Researcher: The site on this thymidylate kinase from Campylobacterota spans strand, helix and loop, with greasy side chains set among polar and charged ones. How does a minibinder cover the greasy parts without leaving polar groups buried and unpaired?

The target sequence is MYILIEGIDRAGKSTQIEKLKTLFPDALFTKEPGCTPLGNKIRDMVLHTQNPSSLAELFLFLADRAEHIEKVILPNLKKTIISDRGYISGIAYAAIKTELDLPTLRNLNAIAMKNVYPDKIVFLELSENELRKRMDALPLDSIEQRGIEYLMQVQSIMKKVIQSEPIPSLILDASLDEEVIFQTILTFIKE

The starting binder is MKVEELEKRLREIKKEKLEEGKNEDMNKVLTEIFKVAYKLGKDLSEEKKKEIVKIMVNAIYKANRGENIKTQEDKEKHVDVLIEKLKEVFE

Modeller: Every structure and every change in binding here is computed, not measured. At the start, the binder's second helix meets target residues I171, D173, L176 and V180, while its third rests on I171, T184 and T187.

Researcher: Is N to Y at position 64 of the binder a gain or a loss?

Modeller: A large predicted loss. The binder's N64, in the third helix, lies against the target's I171. With tyrosine, no reliable bound arrangement emerges. The ring is probably too bulky for a spot so near the target's strand.

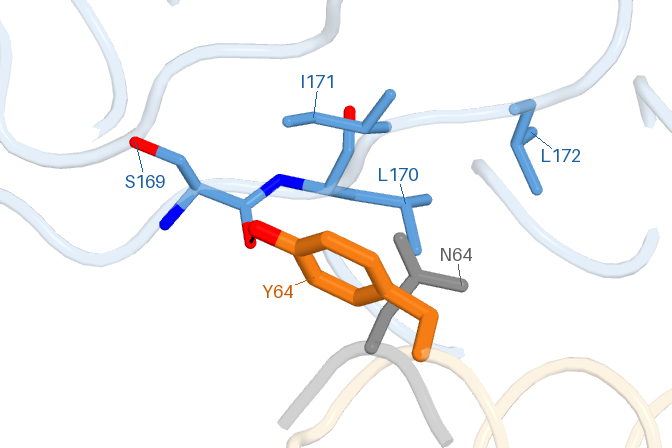
N to Y at position 64 beside target residues S169 to L172, with the old side chain gray, the new one orange and the target blue. In every panel, a dashed line is a polar contact in that particular model; the text goes by what most predictions agree on, which may be fewer bonds.

Researcher: Does R to Y at position 65 improve affinity?

Modeller: No, predicted affinity drops sharply. The binder's R65, also in the third helix, only grazes the target's S169, and the variant has no dependable placement. So light a contact hardly explains the size of the loss.

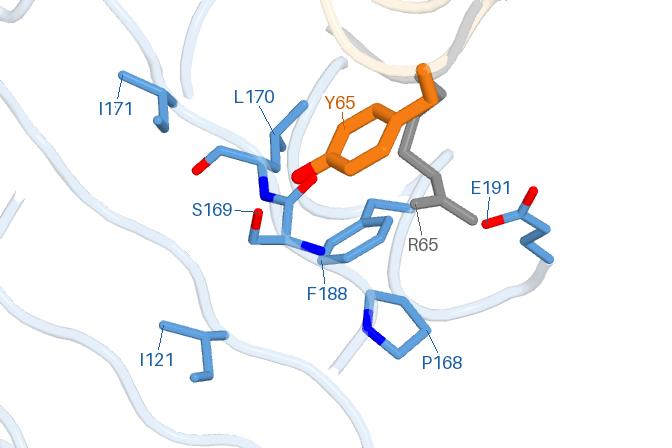
R to Y at position 65, overlaid on the earlier pose near target residues P168, S169 and E191.

Researcher: Y to F at position 61 would impair recognition. True?

Modeller: True, recognition is predicted to suffer. The binder's Y61 brushes the target's F188 from the third helix. Phenylalanine keeps the ring, yet the docking becomes uncertain. That suggests the hydroxyl matters, though it has no evident partner on the target.

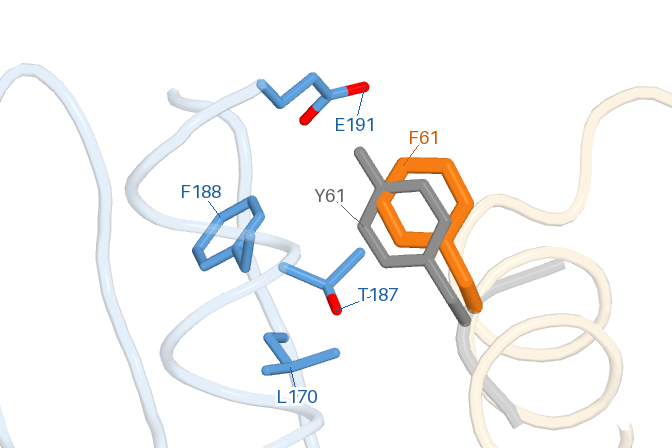
Y to F at position 61, overlaid on the earlier pose near target residues L170, F188 and E191.

Researcher: Is N to R at position 27 a gain or a loss?

Modeller: A heavy loss, by prediction. From the second helix, the binder's N27 hydrogen-bonds to the backbone of the target's I171. Arginine gives no trustworthy complex. A backbone partner demands a particular distance and angle, which a long, charged side chain may be unable to meet.

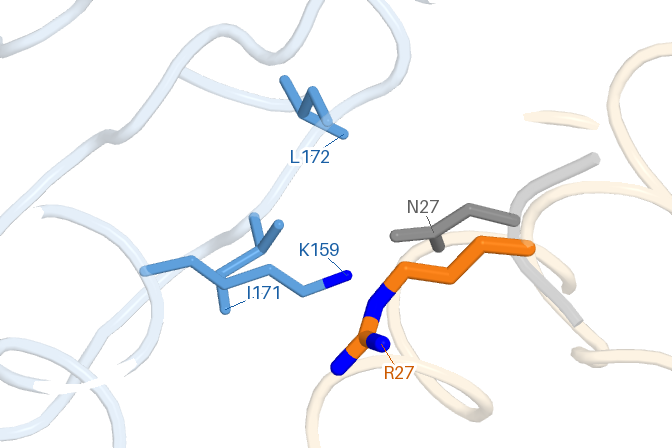
N to R at position 27, with target residues K159, I171 and L172.

Researcher: Does R to M at position 65 raise affinity?

Modeller: No, computed affinity falls. Methionine is long and flexible like arginine but uncharged, and the faint touch on the target's S169 gives way to an unsettled pose. Both replacements so far remove the charge, but the contacts do not show that this is the cause.

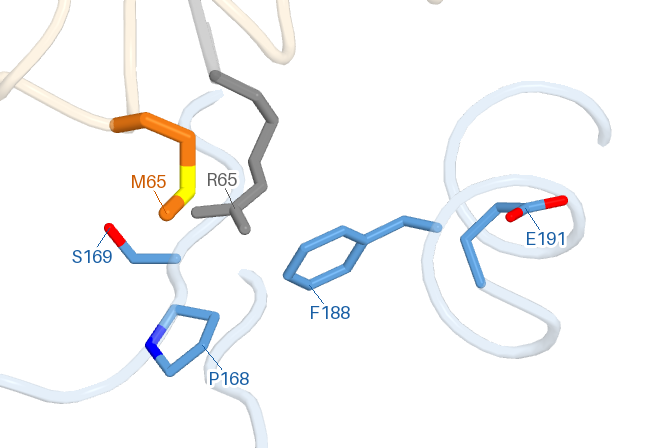
R to M at position 65, with target residues P168, S169, F188 and E191.

Researcher: Would N to H at position 27 impair recognition?

Modeller: Yes, modelled recognition is weaker. Histidine can donate and accept hydrogen bonds, but it yields no secure pose to replace the one bonded to the target's I171. Since arginine also loses, I infer that the size and geometry of asparagine's amide count for more than polarity alone.

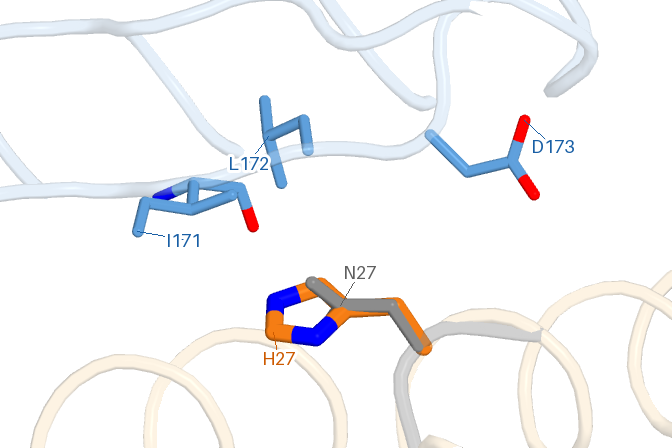
N to H at position 27, overlaid on the earlier pose near target residues I171, L172 and D173.

Researcher: Gain or loss for V to G at position 57?

Modeller: A predicted loss. The binder's V57, in the third helix, nestles against the target's T184 and T187, whose methyl groups suit a small hydrophobic partner. With glycine the binder finds no clear position. Removing the side chain probably leaves a gap and may loosen the helix.

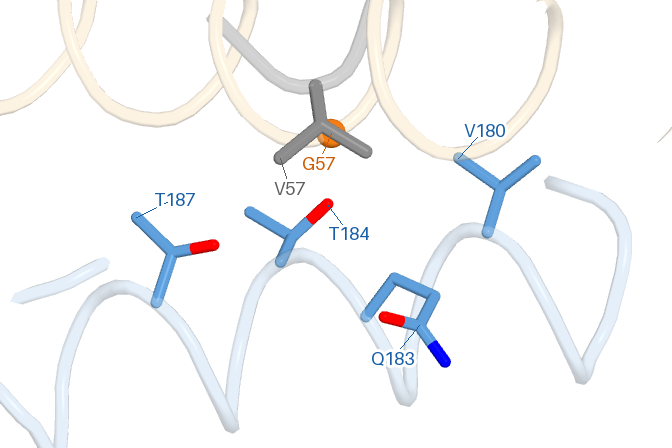
V to G at position 57, with target residues V180, Q183, T184 and T187.

Researcher: Does N to G at position 68 improve affinity?

Modeller: Yes, predicted affinity improves greatly, and this becomes the best design so far. Position 68 is in a binder loop, and neither residue keeps in contact with the target. Elsewhere, the binder's V53 now meets the target's Q183, its Y61 meets S169, and its D25 is no longer close to the like-charged E125. Glycine allows backbone angles that other residues resist, so it may let the helices seat better. The next swaps build on G68.

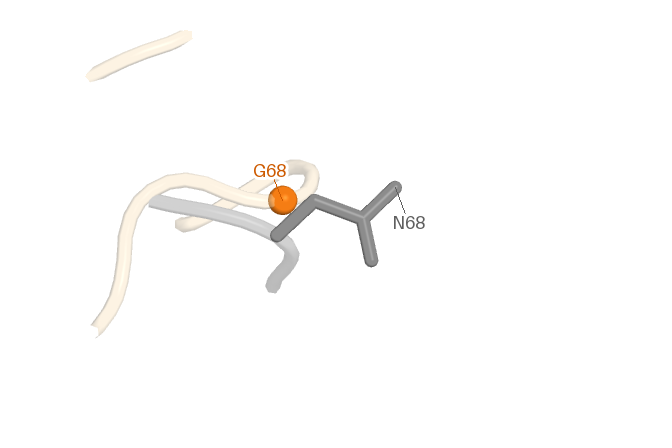
N to G at position 68, with the old binder overlaid on the new pose and no target residue near enough to draw.

Researcher: F to Y at position 34 would impair recognition. True?

Modeller: True, the predicted damage is large. The binder's F34, in the second helix, covers the target's L176, V180 and T184. With tyrosine the binder shifts, and the ring lies on D177 and V180. The binder's K35 loses its hydrogen bond to S175 and its contact with L176, and its Y38 leaves V180. Its T31 gains a hydrogen bond to D173, and its V57 reaches V180 and Q183, but these apparently do not compensate. The hydroxyl finds no hydrogen-bond partner on the target in this pose.

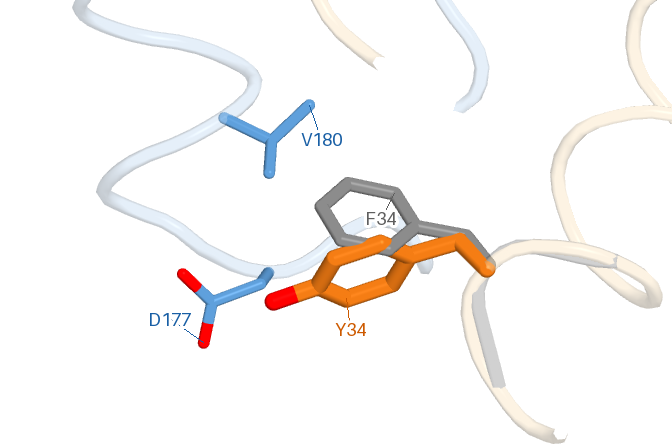
F to Y at position 34, with the old binder overlaid on the new pose beside target residues D177 and V180.

Researcher: Is R to K at position 65 a gain or a loss?

Modeller: A large computed loss. In the best design so far, the binder's R65 skims the target's E165 and I167. Lysine keeps the positive charge but gives no convincing complex, so charge alone seems insufficient. All three replacements lack arginine's guanidinium group, although the sparse contacts leave its role unexplained.

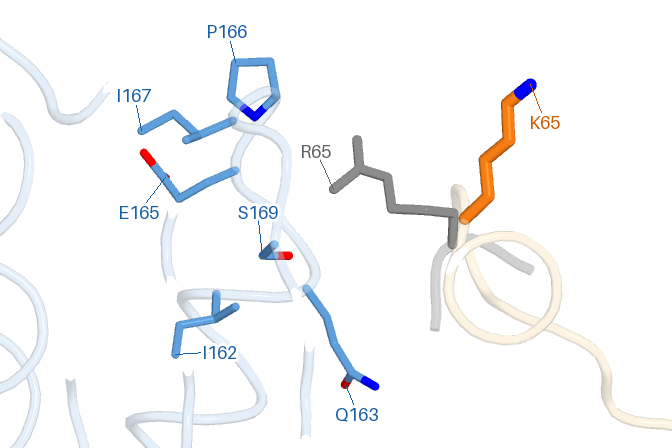
R to K at position 65, overlaid on the earlier pose near target residues E165, P166 and I167.

Researcher: Does V to N at position 57 improve affinity?

Modeller: No, expected affinity falls steeply. Valine's fit against the target's T184 and T187 gives way to an uncertain placement. Asparagine is similar in size, but burying its amide is costly without hydrogen-bond partners. Together with glycine, it suggests that this spot needs nonpolar bulk.

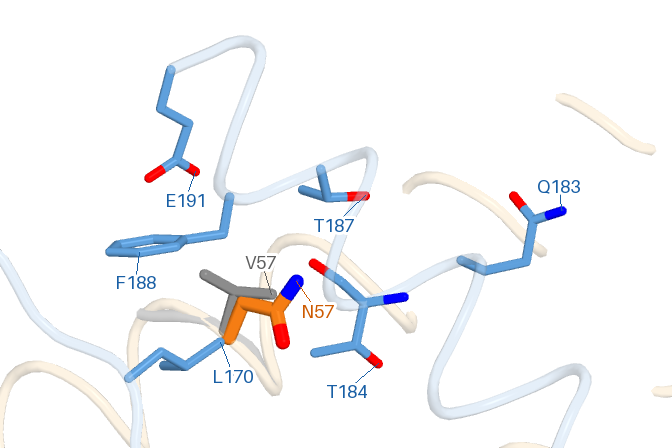
V to N at position 57, overlaid on the earlier pose near target residues T184, T187 and F188.

Researcher: Would K to Y at position 17 impair recognition?

Modeller: No, recognition is predicted to improve, so Y17 joins G68 in the best design so far. Position 17 is in the binder's first helix, where neither lysine nor tyrosine holds a target contact. The interface does not explain the gain, which might come from packing within the binder.

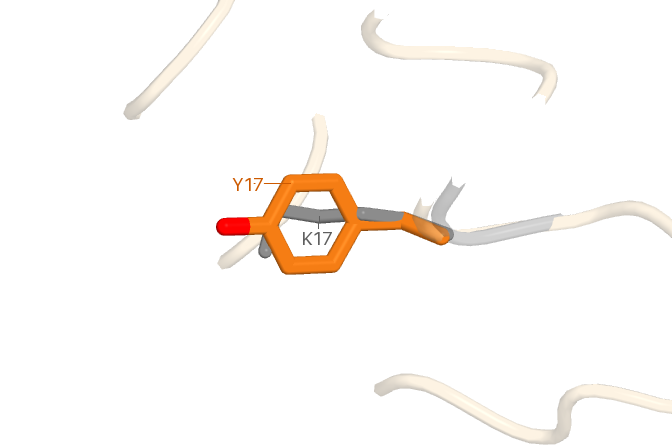
K to Y at position 17, with no target residue near enough to draw.

Researcher: Gain or loss for V to R at position 57?

Modeller: A large loss in the prediction. The binder's V57 now sits against the target's F188 as well as T184 and T187, and arginine leaves no credible pose. It probably forces both length and charge into a snug, largely nonpolar space.

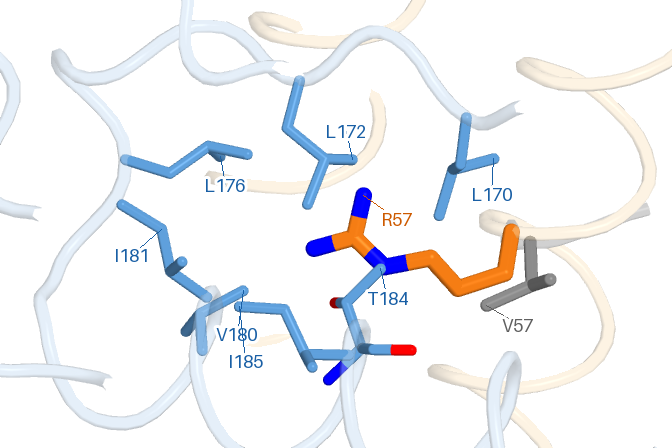
V to R at position 57, overlaid on the earlier pose near target residues L170, L172, V180 and T184.

Researcher: Does V to A at position 53 improve affinity?

Modeller: No, modelled affinity drops a long way. The binder's V53, a turn from V57 in the third helix, presses on the target's Q183, T184 and T187. With alanine the docking is unresolved. Alanine favors helices, but it is probably too short to fill this space.

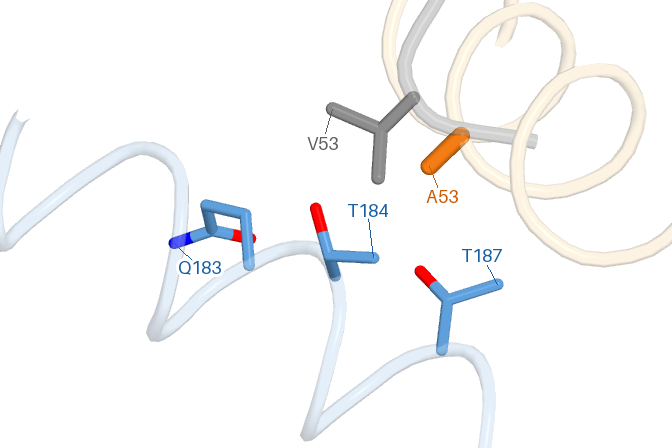
V to A at position 53, with target residues Q183, T184 and T187.

Researcher: With Y17 and G68 present, Y to F at position 61 would impair recognition. True?

Modeller: True, and the predicted loss is large. The binder's Y61 rests on the target's P168, S169 and F188, whereas phenylalanine lies on L170, F188 and E191. The binder's K35 gains contact with S175, but its V53 loses T184, its V57 loses F188 and its I60 loses L170. Both comparisons favor tyrosine, perhaps because the hydroxyl keeps the ring oriented so that its neighbors can pack.

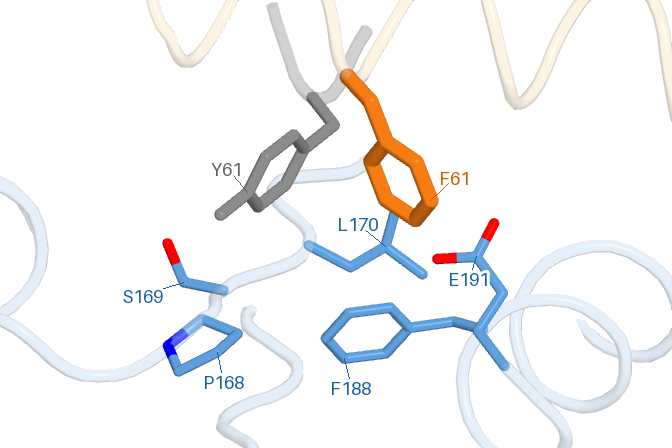
Y to F at position 61, with target residues P168, S169, L170, F188 and E191.

Researcher: On that same background, is F to Y at position 34 a gain or a loss?

Modeller: A predicted gain, and Y34 is carried into the best design so far. The ring keeps phenylalanine's contacts with the target's L176, V180 and T184, and adds a hydrogen bond to T184. The binder's D25 forms a salt bridge with K159, though it again nears E125. Its K35 gains contact with S175, while its V53 loses T184.

The same swap fares badly without Y17, the only sequence difference between the two cases. I infer that the hydroxyl helps when the ring stays seated and can reach T184. How the remote Y17 permits that is unclear.

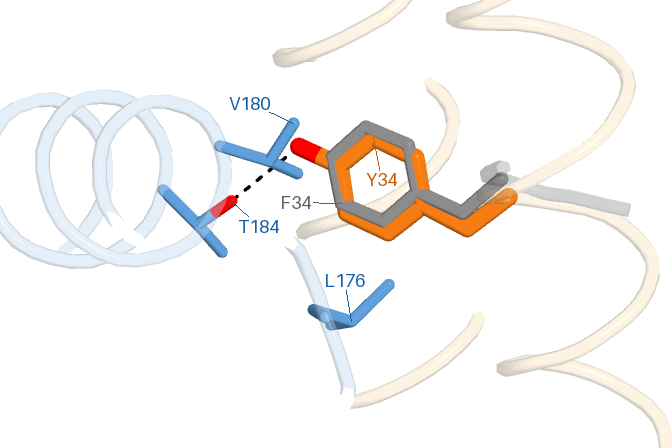
F to Y at position 34, with target residues L176, V180 and T184.

Researcher: Does Y to W at position 38 improve affinity?

Modeller: No, predicted affinity is about steady, so Y38 stays. At this position in the binder's second helix, either ring leans on the target's V180. The larger one reaches no new partner, which may be why it adds nothing.

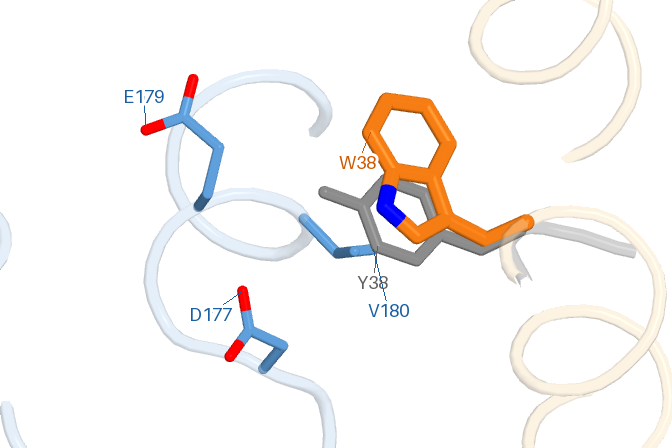
Y to W at position 38, with target residues D177, E179 and V180.

Researcher: Which design is best overall?

Modeller: The one combining K to Y at position 17, F to Y at position 34 and N to G at position 68. It is predicted to bind far better than the start, with a confidently modelled interface.

Its sequence is MKVEELEKRLREIKKEYLEEGKNEDMNKVLTEIYKVAYKLGKDLSEEKKKEIVKIMVNAIYKANRGEGIKTQEDKEKHVDVLIEKLKEVFE

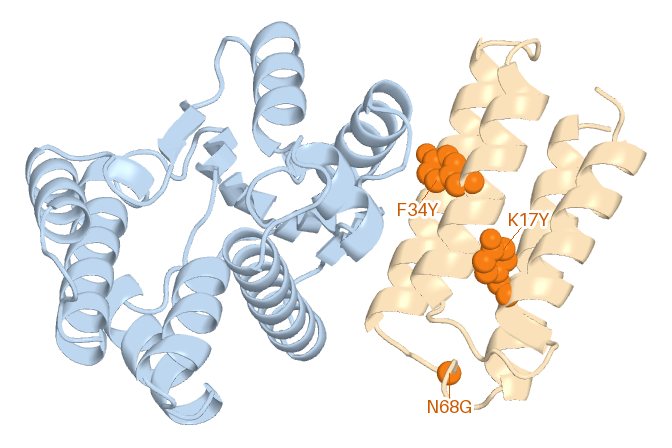
The whole final complex, with the target pale blue, the binder pale orange and the side chains that differ from the start as orange spheres.

Researcher: What does this target want from a binder?

Modeller: The predictions favor short amides at binder positions 27 and 64, both hydrogen-bonded to the backbone of the target's I171 in the final design. They favor valines at 53 and 57 against the helix bearing Q183, T184, T187 and F188. Beside them, the binder's I60 covers L170 and L172, and its T31 meets D173 and L176, though neither is varied here.

Among the binder's aromatics, they favor tyrosine at 61 over the target's P168 and F188, either tyrosine or tryptophan at 38 over V180, and tyrosine at 34 bonded to T184, provided Y17 is present. G68, Y17 and R65 are all favored despite little or no target contact.

They disfavor larger side chains at 27 and 64, shrinking either valine, polar or charged groups at 57, losing the hydroxyl at 61, and replacing the arginine at 65, even with lysine.